# Substitutions at the interface between a nanobody and a DUF2007 protein

The target was a DUF2007 domain-containing protein from Actinomycetes, represented by a sequence that may be a single domain of it. The site comprised a largely hydrophobic helical face, the edge of a neighbouring strand and the C-terminal end of the chain. All structures and binding effects described here were predicted by computation, and none was measured.

Target sequence: MDVVSVAVVNSRTEADLIAGLLRSHGLKVGVSADDAGGQEPQLQLQGVHVLVAATDEAVARRILAQP

Starting nanobody (VHH, 126 residues): EVQLVESGGGLVQPGGSLRLSCAASGFTDDNYYDYWVRQAPGKGLEWVATISSRSGNTYYVDSVKGRFTISRDNAKKSLYLQMNSLRAEDTAVYYCARLAGPTIIGGILQVEDYYRGQGTLVTVSS

Computed backbone of the complex, before any changes:
């Protein structure tokens, strides 16, 4: 299953808050630590990522755009 | 100076109720997510509930659905957690938290600041 990052924050605690919001909408959500997997060489490697299935990317972004 | 200050914790019997309050002061941004989180002895932080600042939609972890209610009073700048039908496993330090200034850059959400209060202890003892 392909995953995409929809948020990056400075701590696991912040990531868990965002993940909780997305999970409450029925999404499957992962949280990765700094440097998890080493997947991208760019600045997005900095911080803790909130991950969703690629098929949920648009829904996740819509939820996060409506604070 | 920005502050989140929790109150309302205490000792309660199983099946009882408690209302937690969180007073927010010094914040200038009206775009944020407010949360209640808790930490039981020897465990990590657990997300409990979220309320969005603009829509007012509420969201709960499954273990508290039907028992806990998150709410806001925007005039008083206060966040509340009404806890009913309390169980021993609800024993924890409860914190209110705010993710302030959410911004989406390149499809990825970032936040300007994270704030958490000092916590208020809820003990549910049989």
């Amino acid at each position: 299953m392909d995953v995409v990052s929809v948020a990056v924050v400075n701590s696991r605690t912040e990531a868990d808050l965002i993940a909780g919001l997305l999970r409450s909408h029925g999404l499957k959500v992962g949280v990765s630590a700094d440097d998890a997997g080493g997947q991208e060489p760019q600045l997005q490697l900095q911080g803790v990522h909130v991950l969703v299935a690629a098929t949920d990317e648009a829904v996740a972004r819509r939820i996060l755009a409506q604070p | 100076e920005v502050q989140l200050v929790e109150s309302g914790g205490g000792l309660v019997q199983p099946g009882g109720s408690l209302r937690l309050s969180c007073a927010a002061s010094g914040f200038t941004d009206d775009n944020y997510y407010d949360y209640w989180v808790r930490q039981a002895p020897g465990k990590g932080l657990e997300w409990v509930a979220t309320i969005s600042s603009r829509s007012g939609n509420t969201y709960y972890v499954d273990s508290v659905k039907g028992r806990f209610t998150i709410s806001r009073d925007n005039a008083k700048k206060s966040l509340y957690l009404q806890m009913n039908s309390l169980r021993a496993e609800d024993t924890a330090v409860y914190y209110c938290a705010r993710l302030a200034g959410p911004t989406i850059i390149g499809g990825i959400l970032q936040v300007e600041d994270y704030y958490r209060g000092q916590g208020t202890l809820v003990t549910v003892s049989s």

Residues were numbered sequentially along each chain, without an antibody numbering scheme. In the starting model, the binder's CDR3 paired with the target strand at V6 and V8, while CDR and framework side chains covered the target helix running from T13 to H25. All three CDRs approached the target's terminal P67. In each round, a script made one or more substitutions in the working design, meaning the best design so far, and the variant was compared with it.

## The helical face and the C-terminal proline

In round 1, Y to F at position 114 was predicted to be tolerated, without advantage, and tyrosine was retained. Either ring at this CDR3 position lay against target T13, E14 and L17, and the variant added a contact between binder W47 and target L17. The hydroxyl therefore appeared to contribute little in the starting design.

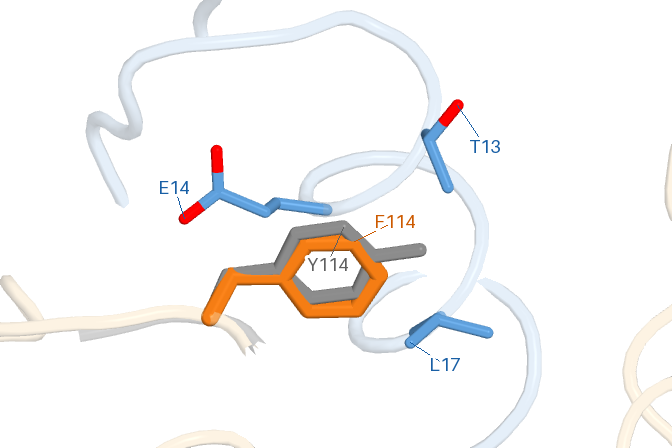
Y to F at position 114 beside target T13, E14 and L17, with the old side chain in gray, the new one in orange and target residues in blue. Here and below, any dashes link polar atoms that lie close in one sampled model; the text counts only contacts that most of the models share.

Round 2 substituted P to I at position 102, also in CDR3, and came out ahead in the prediction, becoming the working design. The proline had rested on target P67, which the isoleucine only grazed. Elsewhere, binder Y33 gained a hydrogen bond to the backbone of target I63 and binder V111 reached target V9, although binder L109 left target I18. The benefit may have been indirect, since removing a proline frees the backbone to settle differently.

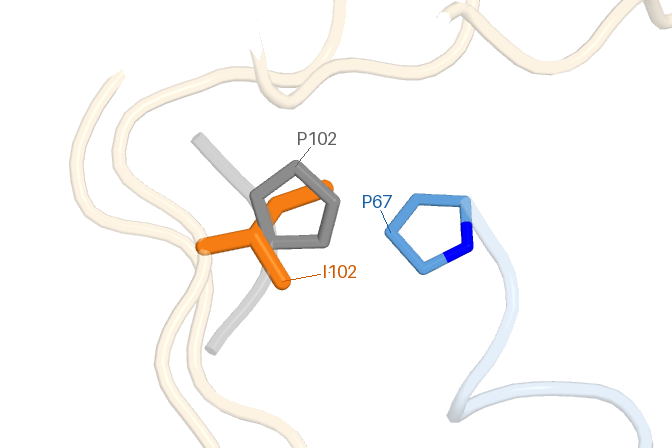
P to I at position 102, shown with target P67.

Round 3 combined S to L at position 52, Y to W at position 59 and I to M at position 102; the variant was level by the score and was not kept. In CDR2, L52 extended from target P67 to Q66, while W59 kept the contacts with target L21 and H25 and added a hydrogen bond to the latter. In CDR3, M102 found no lasting partner and I104 parted from target A65. Gains and losses may have cancelled, but the individual effects could not be separated.

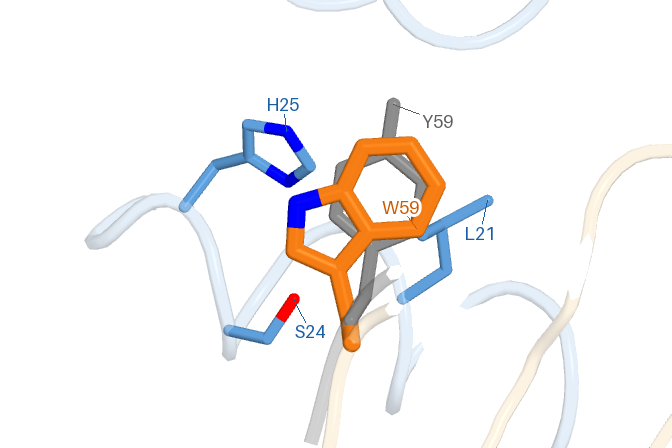
Y to W at position 59, shown with target L21, S24 and H25.

Y to W at position 33, in round 4, was superior by the score and was carried forward. The CDR1 tyrosine had contacted target L21 and P67 and formed hydrogen bonds to the backbone of I63 and L64. Tryptophan gave up those bonds and lay against target L21, L64 and P67, while binder I102 closed on P67. The broader ring probably suited this leucine-rich patch well enough to outweigh the lost polar contacts.

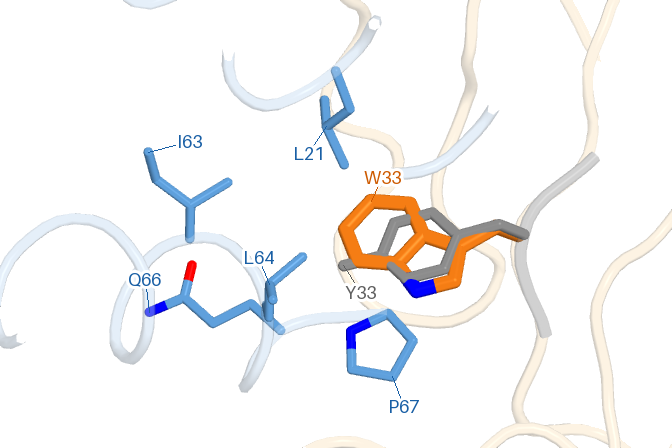
Y to W at position 33, among target L21, I63, L64, Q66 and P67.

In round 5, S to T at position 52 came out behind in the prediction, so serine stayed. Threonine maintained the contact with target P67 and added a hydrogen bond to its backbone. Binder R54 also gained contact with that proline, but binder N31 and I102 lost theirs. In this setting, the rearrangement may have cost more than the new bond supplied.

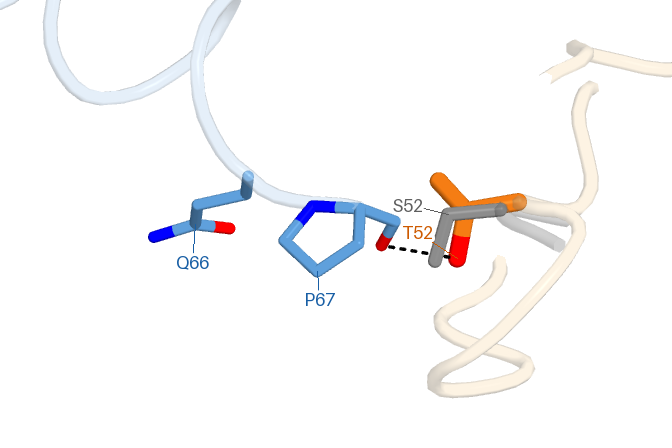
S to T at position 52, next to target Q66 and P67.

## The strand edge and the adjoining helix

Round 6, I to L at position 108, made no appreciable difference to the prediction and left the working design unchanged. The CDR3 isoleucine had lain along target V6, A7 and V8. Leucine covered the same stretch plus S5, and binder Q110 met target V8. The strand seemed to accept either of these similarly sized aliphatic side chains.

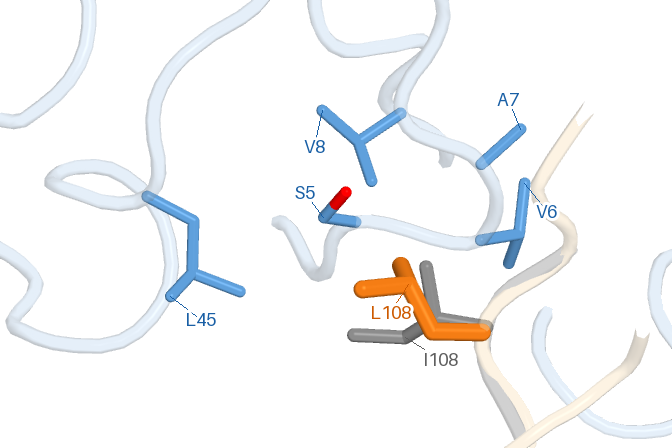
I to L at position 108, shown with target S5, V6, A7, V8 and L45.

Round 7 brought together Y to L at position 35, S to T at position 52 and E to K at position 112. The variant was far superior by the score and became the working design. In CDR1, L35 touched target L17 as the tyrosine had, but framework residues V37 and W47 now reached L17 too, and binder T50 met target L21. Binder T52 formed a hydrogen bond to the backbone of target P67, while N31 and W33 lost contact with that proline and R54 lost its backbone bond to it. Position 112, in CDR3, only brushed target N10 with either charge.

A smaller residue at position 35 may have let the helix sit closer to the framework, and lysine may have complemented the target's net negative charge. The round could not assign the gain to any one substitution.

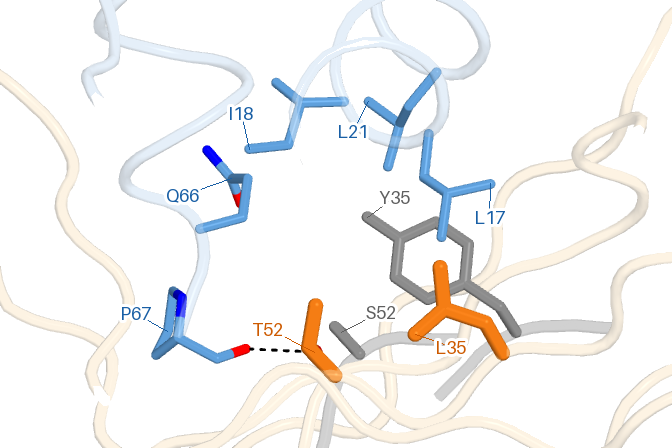
S to T at position 52 and Y to L at position 35, with target L17, I18, L21, Q66 and P67.

L to K at position 99, in round 8, was predicted to be severely damaging and was discarded. The CDR3 leucine had rested against target E14, whereas the lysine variant could not be placed reliably on the target. Although lysine can pair with glutamate, the cost of burying a charge near target L17 and I18 may have dominated.

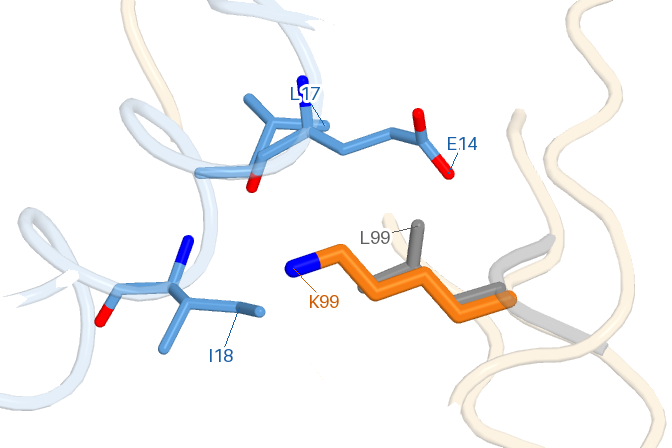
L to K at position 99, with the variant laid onto the earlier design's pose beside target E14, L17 and I18.

Round 9 introduced I to W at position 108, which was inferior by the score and was not adopted. Tryptophan formed a hydrogen bond to target S5 and still touched S5, A7 and V8, but it lost the isoleucine's contact with V6. New contacts from binder N57 to target Q66 and from binder Q110 to target V8 did not compensate. Given that leucine had been tolerated, the bulky, rigid ring probably fitted the strand less well.

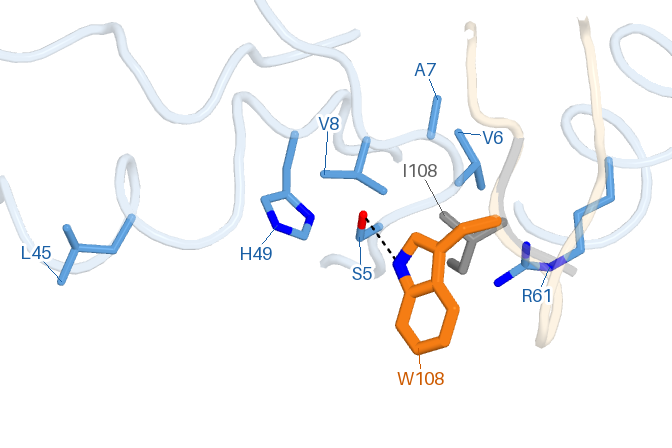
I to W at position 108, along target S5 to V8, with L45, H49 and R61 also drawn.

With Y to N at position 114, round 10 came out far behind in the prediction, and tyrosine remained. Asparagine formed a hydrogen bond to target E14 but no longer reached T13 or L17. Binder L99 also lost target E14, and binder T50 lost target L21. A short polar side chain apparently could not replace a ring spanning a turn of the helix.

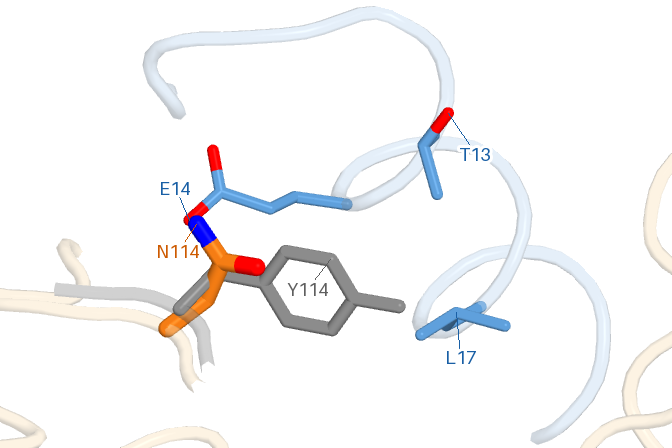
Y to N at position 114, beside target T13, E14 and L17.

## The rim of the site and the C-terminal helix

Round 11 made the reversion T to S at position 52, which was predicted to be damaging and was rejected. Serine lacked the threonine's hydrogen bond to the backbone of target P67 and held no persistent contact. Binder T50 and R54 also withdrew from target L21 and P67, respectively. Since threonine had been the poorer residue in round 5, its value seemed to depend on one or both of the substitutions that accompanied it in round 7.

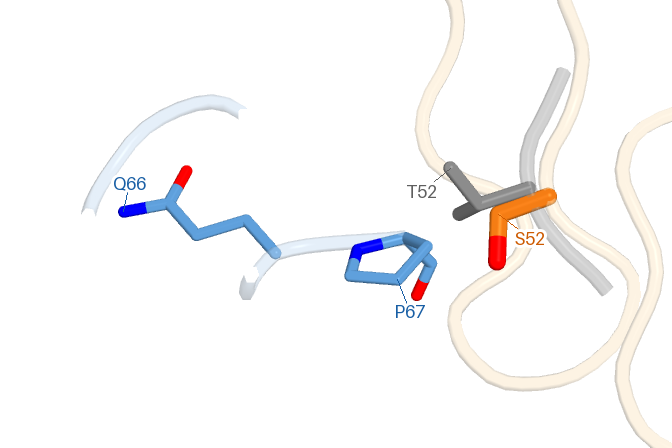
T to S at position 52, near target Q66 and P67.

In round 12, Y to H at position 114 was far inferior by the score and was set aside. Histidine bonded to target E14 through both its backbone and its side chain, yet, like asparagine, it lost T13 and L17. Together with the earlier tolerance of phenylalanine, this suggested that the position needed a large hydrophobic ring more than a polar partner for the glutamate.

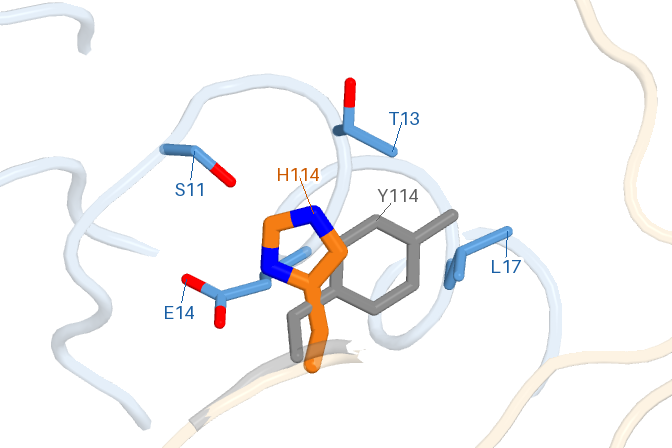
Y to H at position 114, with target S11, T13, E14 and L17.

Round 13 joined L to Y at position 35, S to N at position 55 and L to F at position 109. The combination fell far behind in the prediction and was dropped. Binder Y35 still touched target L17, but W47 lost that residue, and W33 and T50 lost target L21. In CDR2, N55 scarcely reached target P67, with which serine had shared a backbone hydrogen bond. In CDR3, F109 preserved the backbone pairing with target V6 and V8 and the contacts with A7 and L64, adding A65. The losses along the helix were consistent with crowding by tyrosine, although any of the substitutions could have contributed.

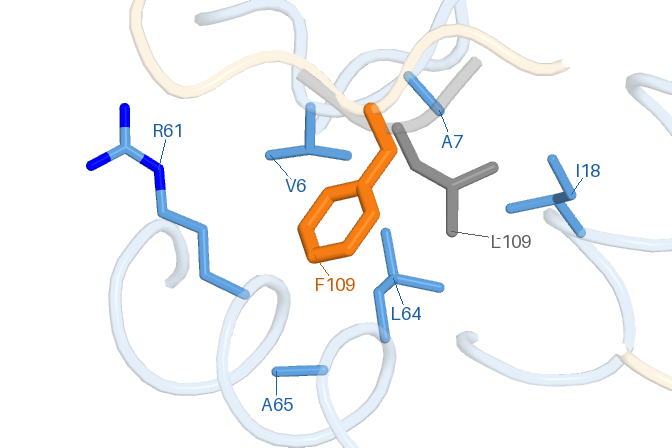
L to F at position 109, among target V6, A7, I18, R61, L64 and A65.

The substitution in round 14, I to A at position 104, was predicted to be highly damaging, and isoleucine was kept. This CDR3 side chain had leaned on target A65, whereas alanine made no sustained contact. Binder T50 lost target L21, and a hydrogen bond to the backbone of target P67 was lost at binder N57 and gained at S55. The larger side chain may have both covered the end of the helix and braced the loop.

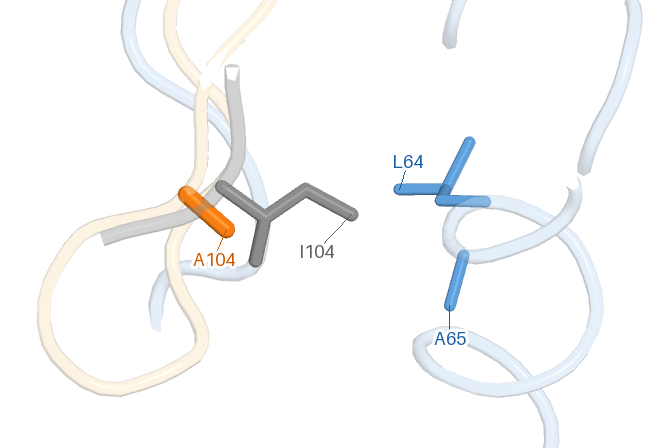
I to A at position 104, beside target L64 and A65.

Round 15 combined R to H at position 54, L to W at position 99 and I to F at position 108, and was far inferior by the score; none was retained. The original residues had contacted target P67, E14 and the S5 to V8 strand, respectively. The variant yielded no dependable binding arrangement, so new contacts could not explain the result. Crowding by the larger CDR3 rings was plausible but was not tested separately.

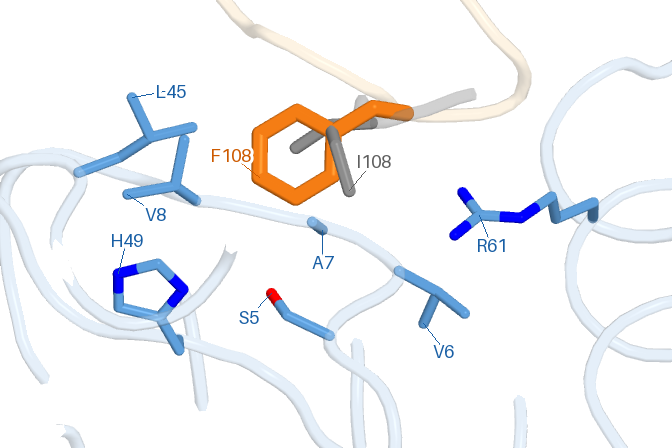
I to F at position 108, shown with target S5 to V8, L45, H49 and R61.

## CDR2 and the end of the target chain

In round 16, T to I at position 52 came out behind in the prediction, leaving threonine in place. Isoleucine only skimmed target Q66 and lacked the hydrogen bond to P67. Binder N57 and Y59 gained bonds to target Q66, while R54, S55 and N57 lost interactions with P67. Isoleucine retains the branching of threonine and serine its hydroxyl, so this design appeared to benefit from having both features.

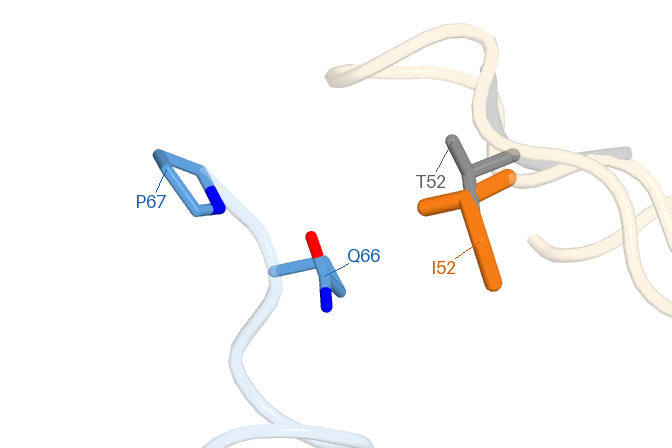
T to I at position 52, next to target Q66 and P67.

R to I at position 54, in round 17, was predicted to be tolerated but offered no gain and was not carried forward. Both side chains rested on target P67, and no other contact changed. The arginine's charge thus seemed dispensable.

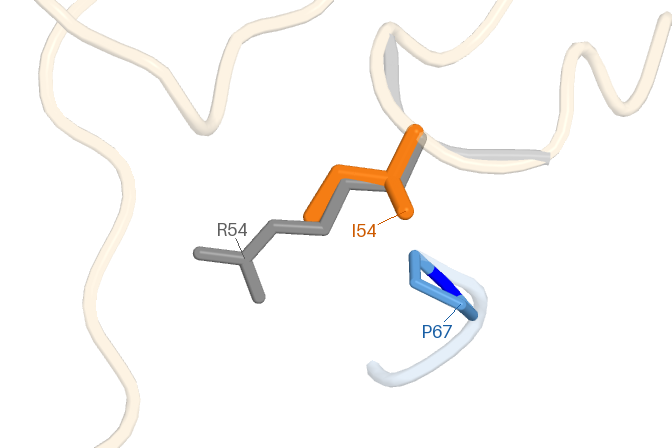
R to I at position 54, beside target P67.

Round 18, S to R at position 55, finished even with the working design by the score, and serine stayed. Either residue lay against target P67 and shared a backbone hydrogen bond with it. An interaction made through the main chain could plausibly survive this change in size and charge, provided the loop held its position.

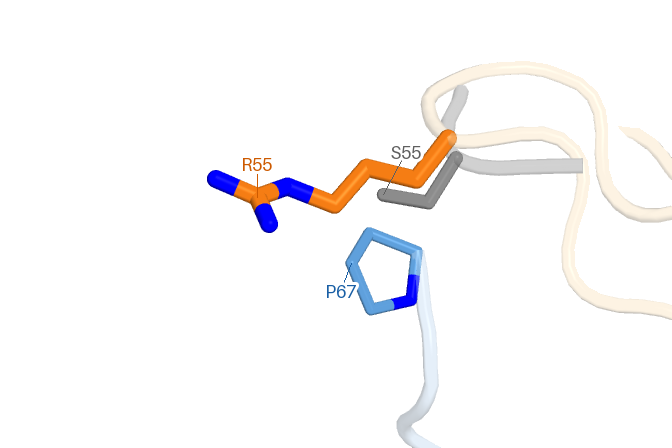
S to R at position 55, shown with target P67.

## The interface as a whole

The best design overall was the one formed in round 7, which was far superior to the start by the score and had a confidently predicted interface. It carried Y to W at position 33, Y to L at position 35, S to T at position 52, P to I at position 102 and E to K at position 112.

Final sequence: EVQLVESGGGLVQPGGSLRLSCAASGFTDDNYWDLWVRQAPGKGLEWVATITSRSGNTYYVDSVKGRFTISRDNAKKSLYLQMNSLRAEDTAVYYCARLAGITIIGGILQVKDYYRGQGTLVTVSS

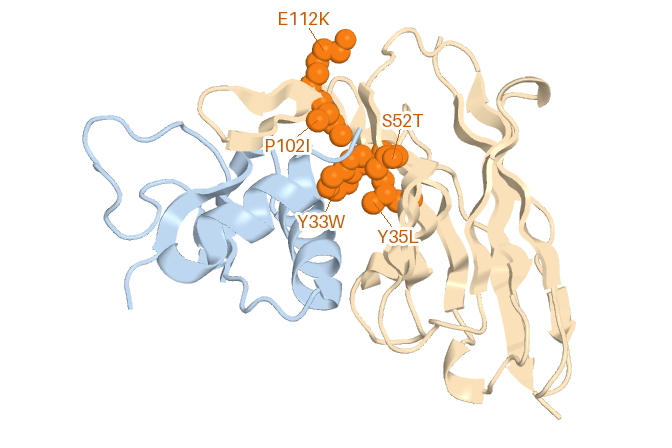
The final complex, with the target in pale blue, the binder in pale orange and the side chains that differ from the start as orange spheres.

The predictions favored hydrophobic coverage of the target's helices: tryptophan at binder position 33 against I18, L21 and L64, a tyrosine or probably phenylalanine ring at 114 across T13, E14 and L17, leucine at 99 beside E14, and isoleucine at 104 on A65. Leucine at 35 and lysine at 112 were supported only as part of a combination. Along the target strand, the favored designs kept the backbone pairing of binder L109 and a medium-sized aliphatic residue at 108, with isoleucine preferred to proline at 102 in the same loop. At target P67, threonine at binder position 52 was favored once L35 and K112 were present, while positions 54 and 55 allowed some variation.

The predictions argued against polar replacements at binder position 114, lysine at 99, truncation at 104 and tryptophan at 108. Across the series, a new hydrogen bond did not improve predicted binding when it came at the expense of hydrophobic contact at the substituted position.